Researcher: Which surface of the target does this binder cover?

Modeller: A largely hydrophobic one, made of an exposed strand near the N-terminus, an adjacent helix, and nearby strands and loops. The target is a carbohydrate kinase PfkB domain-containing protein from Bacillota, possibly just one domain of it. All structures and outcomes here are computed predictions, with no assay behind them.

Researcher: The target sequence is: MKILAFGEIMMRLNPSSFKTLTQIDSLDFSFTGTGLNILAGLAENGFVTSMLTALPDNNLGRAAAANIRKLNVLDQGIHYEGNHLGIYILELGYGGRPSEVTYLDRAHSSFNE

The starting binder, a 76-residue minibinder, is: MSELEKLLEILKKLAERNGGKIIRVEEENDIVYVFVSDEDREDEEEIEKAYKRAKRKVEPFIDKSFPDVDIVIIEV

Folding the sequences together gives this model.
Amino acid sequence: MKILAFGEIMMRLNPSSFKTLTQIDSLDFSFTGTGLNILAGLAENGFVTSMLTALPDNNLGRAAAANIRKLNVLDQGIHYEGNHLGIYILELGYGGRPSEVTYLDRAHSSFNE
Amino acid sequence: MSELEKLLEILKKLAERNGGKIIRVEEENDIVYVFVSDEDREDEEEIEKAYKRAKRKVEPFIDKSFPDVDIVIIEV
Repeated sequence: MKILAFGEIMMRLNPSSFKTLTQIDSLDFSFTGTGLNILAGLAENGFVTSMLTALPDNNLGRAAAANIRKLNVLDQGIHYEGNHLGIYILELGYGGRPSEVTYLDRAHSSFNE
Repeated sequence: MSELEKLLEILKKLAERNGGKIIRVEEENDIVYVFVSDEDREDEEEIEKAYKRAKRKVEPFIDKSFPDVDIVIIEV
């Protein structure tokens, strides 16, 4: 059974632990995507999975593609174009402080153009 | 239960664990399309337009590059 997902891949940036942007001088990053994460779970269950998406034709896009392959998801559906990947900053909440998300230039990413 | 039903249950759990949910399932030309949303809903008509637009984007690539695909997950 062959499974394909179409969706956006974004880079998530977050402060370490539960710090806010006003408390730090560095950020951790990872690549996210609801479709990709579903495919990764399916790949762990033995299904053949491929990601259909657009990534920038630069090192940021290549890093995202490497992450896709690391999750055992096939990359034959990746289209390389443009210069930007959607980025968001997640400040994880705890206690009475809610989590906060800040998006950077999502509308002009390779996937959305 | 059928293989498809088992897979859809797995898909539902995976979507929910990743901040999304299955909002529509359609079968067309022996392909099962599963639409997943990250739950940011403002307007049902706008969401419907997004599904149709996403499907139109995907269909040409399926015919050219993925002729034997059984299931297509579309993030909207």

How do they fit together?

Modeller: The binder's third strand and the loop before it pair with the target's strand through backbone hydrogen bonds to Lys2, Leu4 and Phe6. The binder's first helix lies against target Ile38, Leu42 and Phe47, and its second helix covers target Phe6 and Leu52. Every mutation is in the binder, and each design is compared with the reference, the best design so far.

Researcher: True or false: changing isoleucine 73 to arginine is predicted to outperform the reference.

Modeller: False, it is predicted to underperform by a large margin. Ile73, on the third strand, rests against target Ile3 and Ala5. Arginine keeps the backbone pairing and Ala5 but loses Ile3, while binder Glu75 loses its hydrogen bond to the backbone of target Gly35. A charged side chain is probably costly in such nonpolar surroundings.

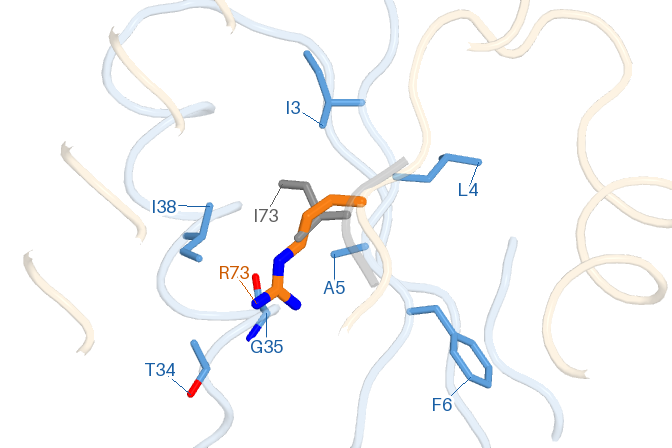
Isoleucine 73 to arginine near target Ile3, Ala5 and Ile38, with the old side chain gray, the new one orange and target residues blue. Here and below, any dashes link polar atoms that lie close in one sampled model; the text goes by what most predictions agree on, which may be fewer bonds.

Researcher: Is serine 65 to alanine worth synthesizing for tighter binding?

Modeller: Probably not, as predicted binding looks unchanged. Position 65, in the second helix, has no lasting contact with the target as either residue, so removing the hydroxyl presumably matters little to the interface.

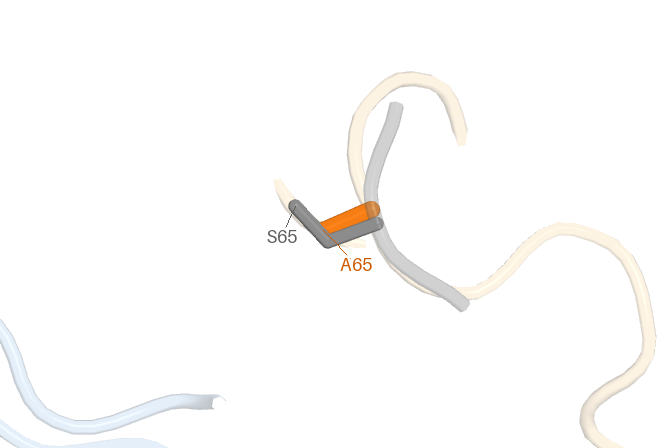
Serine 65 to alanine, with no target residue near enough to draw.

Researcher: Is isoleucine 10 to asparagine expected to enhance or reduce affinity?

Modeller: It is expected to do neither. Ile10, in the first helix, only grazes target Leu42, and asparagine grazes Leu42 and Asn45. There seems to be little packing for a polar residue to spoil.

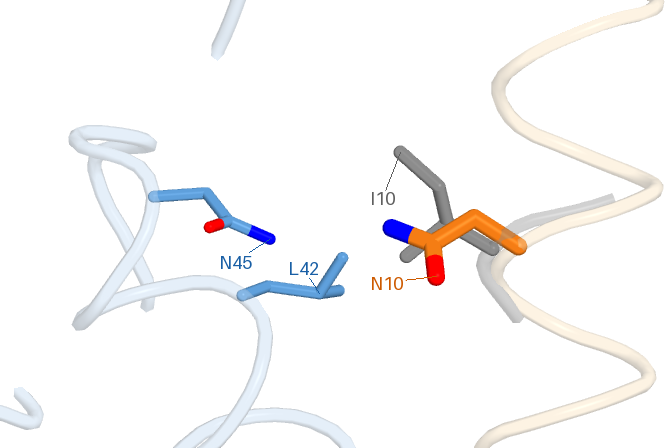
Isoleucine 10 to asparagine beside target Leu42 and Asn45.

Researcher: Would glutamate 75 to leucine be preferred over the reference?

Modeller: No, neither is predicted to bind better. At the end of the third strand, leucine keeps the backbone bond to target Phe6 and the contact with Gly7, replacing the hydrogen bond to Gly35 with packing against Thr34 and Gly35. Binder Asp38 gains a hydrogen bond to target Thr34, but binder Leu11 and Val36 lose contact with the target's helix. These changes may cancel.

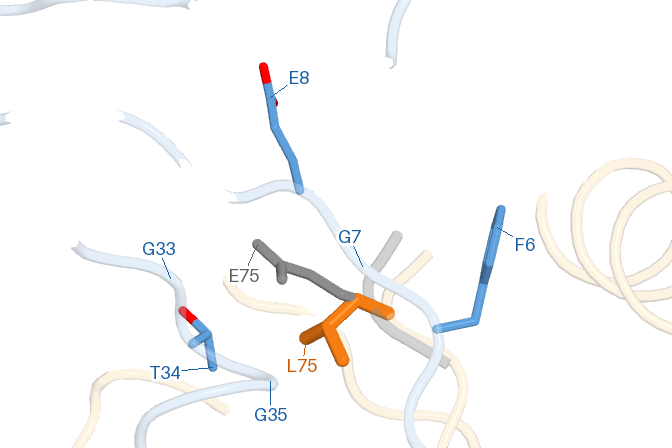
Glutamate 75 to leucine near target Phe6, Gly7, Thr34 and Gly35.

Researcher: True or false: asparagine 18 to arginine with valine 69 to tyrosine should beat the reference.

Modeller: False, a tie is predicted. In the first helix, Arg18 still touches target Asn37 but lacks asparagine's hydrogen bond to it. In the loop, Val69 touches only target Ile3, whereas tyrosine also reaches Lys2, Leu4 and Ser50 and hydrogen-bonds to Ser50 and Gln76. The extra contacts bring no net gain, though either mutation could be masking the other.

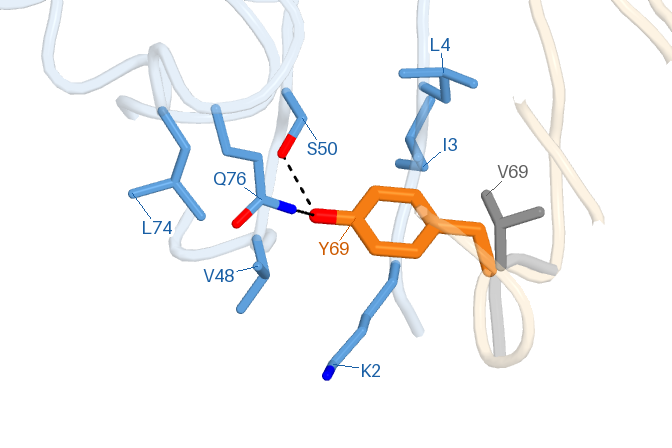
Valine 69 to tyrosine among target Lys2, Ile3, Leu4, Ser50 and Gln76.

Researcher: Is phenylalanine 66 to isoleucine with aspartate 70 to glutamate worth making?

Modeller: Probably not, since modelled binding stays about level. Both sit in the loop. Phe66 covers target Leu4, Gln76 and Gly77, while isoleucine meets Lys2 and Gln76. Glu70 keeps the backbone pairing with target Lys2 but loses aspartate's additional hydrogen bond there, and binder Ile71 loses its bond to Lys2 too. Binder Phe61 picks up target Gln76 and Gly77, perhaps compensating.

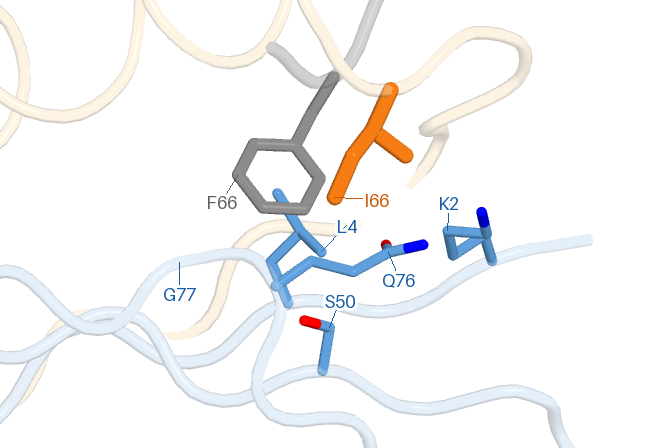
Phenylalanine 66 to isoleucine near target Lys2, Leu4, Gln76 and Gly77.

Researcher: Should I expect isoleucine 71 to glutamine to raise or lower affinity?

Modeller: It is expected to lower it. Ile71, on the third strand, lies against target Met1 and Ile3. Glutamine retains Ile3 and the backbone bonds to Lys2 and Leu4, but gives up Met1. Since the pairing survives, the likely cost is a polar amide in a hydrophobic spot.

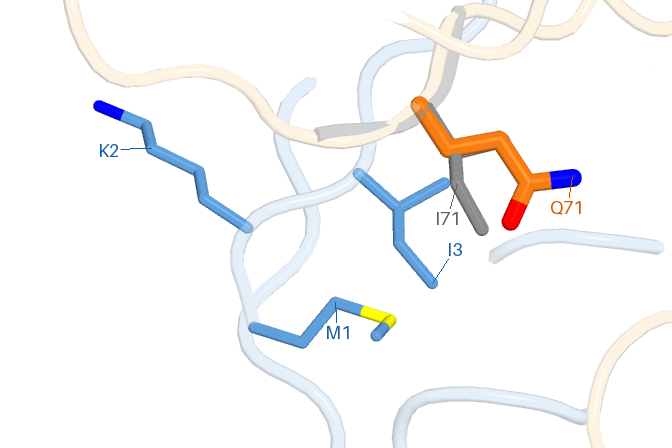
Isoleucine 71 to glutamine beside target Met1, Lys2 and Ile3.

Researcher: Would valine 72 to leucine engage the target better than the reference?

Modeller: No, the predictions favor neither. Both side chains meet target Leu4 from the third strand. The binder's second helix gains contacts with target Phe6, Thr53 and Phe111, while binder Val69 leaves target Ile3. Either aliphatic residue appears adequate here.

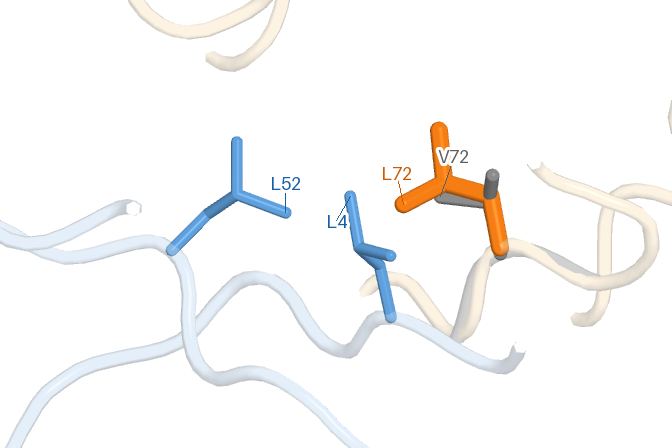
Valine 72 to leucine near target Leu4 and Leu52.

Researcher: True or false: alanine 15 to tyrosine would outperform the reference.

Modeller: False, it is predicted to bind worse. Ala15, in the first helix, just brushes target Ile38. Tyrosine presses against Thr34 and Ile38, and binder Leu7 gains target Leu42. However, binder Asn18 no longer packs against target Asn37, nor binder Val36 against target Ile38. The large ring may crowd out its neighbours.

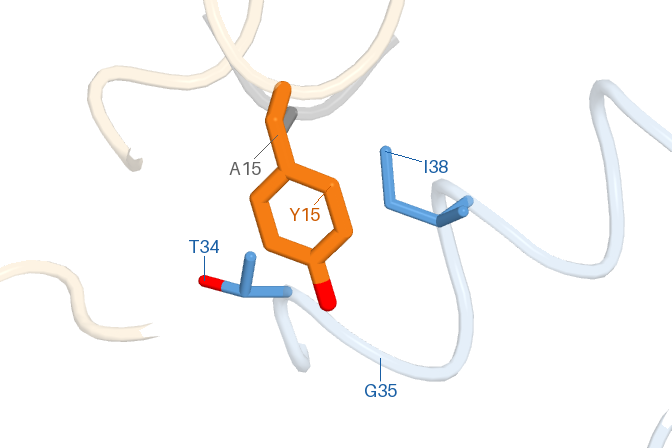
Alanine 15 to tyrosine near target Thr34, Gly35 and Ile38.

Researcher: Is leucine 14 to isoleucine worth synthesizing?

Modeller: Probably not, with predicted binding about the same. Either isomer reaches from the first helix to target Ile38, Gly41 and Leu42. Binder Leu11 shifts from target Leu42 to Ile38, and binder Ile10 takes up Leu42, so the hydrophobic patch apparently stays covered.

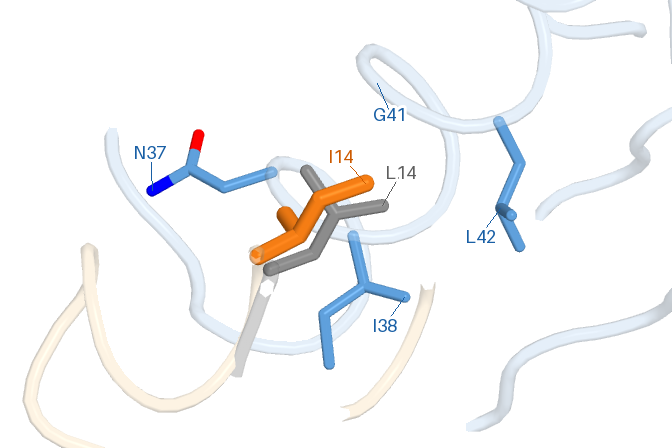
Leucine 14 to isoleucine against target Ile38, Gly41 and Leu42.

Researcher: Is isoleucine 10 to leucine with valine 69 to alanine expected to enhance or reduce affinity?

Modeller: Neither is expected. Leu10 makes fuller contact with target Leu42 than isoleucine does and adds Asn45. Ala69 touches target Leu4 instead of Ile3, and binder Ile71 loses target Met1. Gains and losses may offset each other, or both positions may simply be tolerant.

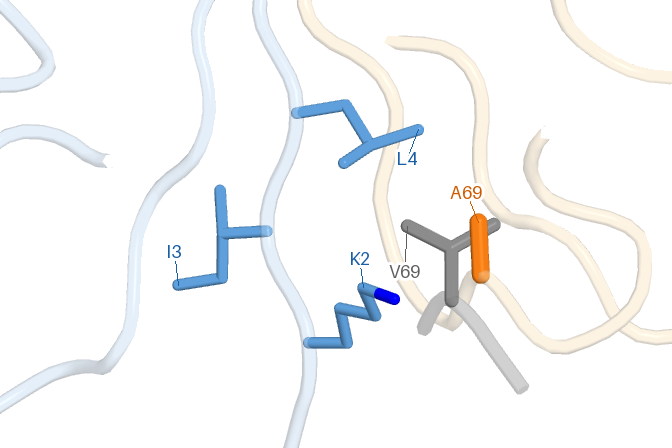
Valine 69 to alanine near target Lys2, Ile3 and Leu4.

Researcher: Would phenylalanine 61 to glutamate be preferred over the reference?

Modeller: Yes, it is predicted to bind better, and it becomes the new reference. Phe61, in the second helix, leans on target Leu52. Glutamate keeps that contact and adds a hydrogen bond to target His79. It probably suits this boundary because its methylenes can cover the leucine while its carboxylate finds a polar partner.

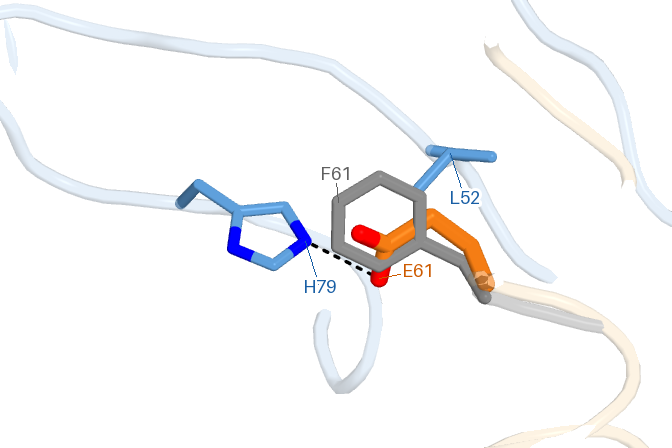
Phenylalanine 61 to glutamate beside target Leu52 and His79.

Researcher: True or false: lysine 6 to arginine with leucine 7 to alanine improves on that reference.

Modeller: True, the pair is predicted to outperform it, and both mutations join Glu61 in the reference. In the first helix, Lys6 has no persistent target contact, whereas arginine lies against target Phe47. Position 7 touches Phe47 as either leucine or alanine. Binder Leu4 gains target Met1 and binder Ile10 gains target Leu42 and Asn45, although binder Leu11 loses Leu42. Arginine can pair well with aromatic rings, and alanine may let the helix settle differently, but neither mutation can be credited alone.

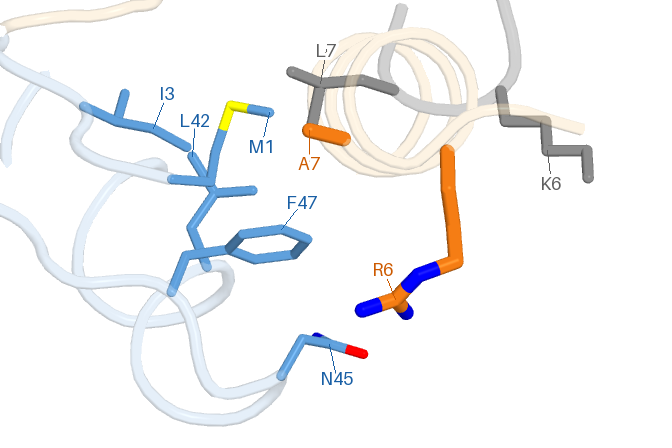
Leucine 7 to alanine and lysine 6 to arginine near target Met1, Leu42, Asn45 and Phe47.

Researcher: Is isoleucine 10 to leucine, by itself, worth making in this background?

Modeller: Probably not, as computed binding is about unchanged. Ile10 now contacts target Leu42, Asn45 and Phe47, and leucine keeps Leu42 and Asn45 only. That fits the tolerance this position shows in the earlier designs.

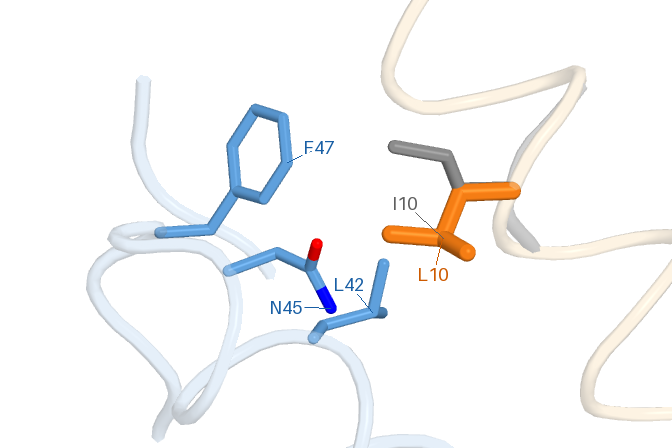
Isoleucine 10 to leucine near target Leu42, Asn45 and Phe47.

Researcher: Is valine 58 to isoleucine expected to strengthen or weaken binding?

Modeller: It is expected to do neither. Both residues sit against target Phe6 and Leu52 from the second helix, so the added carbon finds no new partner. Binder Ile62 gains target Leu4 while binder Phe66 loses target Ser50, plausibly an even exchange.

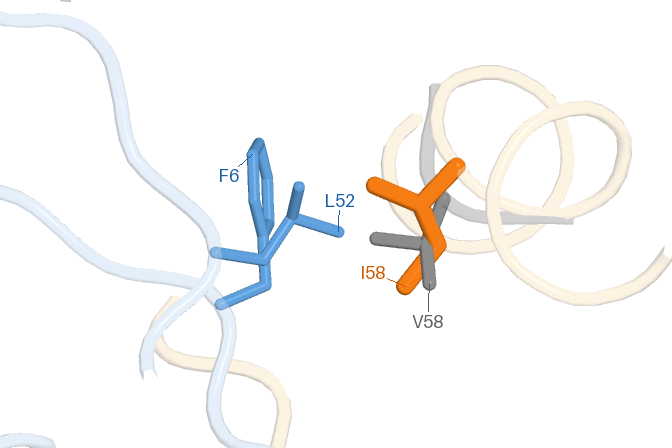
Valine 58 to isoleucine against target Phe6 and Leu52.

Researcher: Would leucine 4 to tyrosine with isoleucine 74 to tryptophan be preferred over the reference?

Modeller: No, the reference is predicted to bind far better. In the first helix, Tyr4 touches target Met1 just as leucine does. On the third strand, Ile74 only skims target Phe6 in this reference, while tryptophan sits against it and binder Lys57 loses that contact. Crowding is possible, but these modest contact changes don't explain so large a drop, and neither mutation can be singled out.

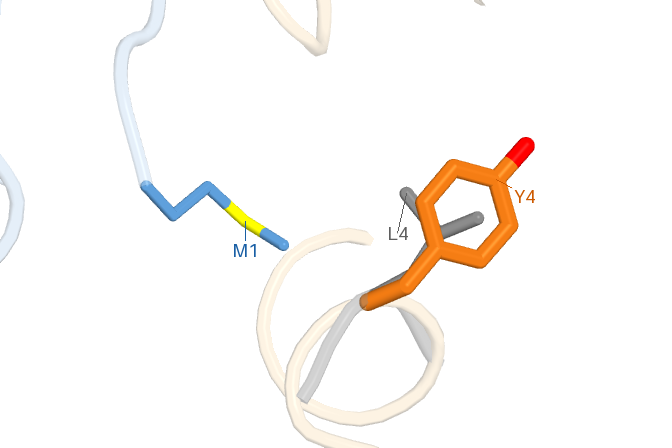
Leucine 4 to tyrosine beside target Met1.

Researcher: Which design is best overall?

Modeller: The one combining phenylalanine 61 to glutamate, lysine 6 to arginine and leucine 7 to alanine. It is predicted to bind far better than the starting design, with a confidently modelled interface.

Its sequence is: MSELERALEILKKLAERNGGKIIRVEEENDIVYVFVSDEDREDEEEIEKAYKRAKRKVEPEIDKSFPDVDIVIIEV

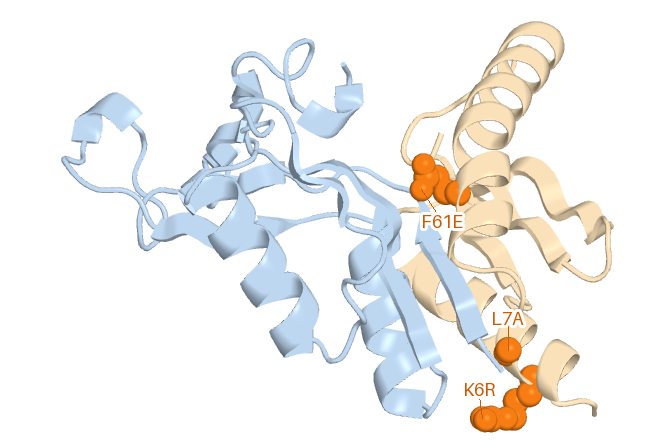
The final complex, with the target pale blue, the binder pale orange and side chains that differ from the start as orange spheres.

Researcher: What does this target want from a binder?

Modeller: The predictions favor a strand paired with the target's backbone at Lys2, Leu4 and Phe6, carrying hydrophobic side chains at binder positions 71 and 73 over target Ile3. Aliphatic residues serve at binder 14, against target Ile38 and Leu42, at binder 58, against target Phe6 and Leu52, and at binder 72, against target Leu4, with conservative swaps making little difference.

The predicted gains lie around that core: glutamate at binder 61 reaching target His79, and arginine at binder 6 together with alanine at 7 beside target Phe47. Binder positions 10, 65 and 75 tolerate the changes tried, as does 69 within paired mutations.

The predictions argue against glutamine at binder 71, arginine at 73, tyrosine at 15, and tyrosine at 4 combined with tryptophan at 74. They favor keeping the strand's hydrophobic face intact and matching the chemistry at its margins, since added bulk or extra contacts alone do not reliably help.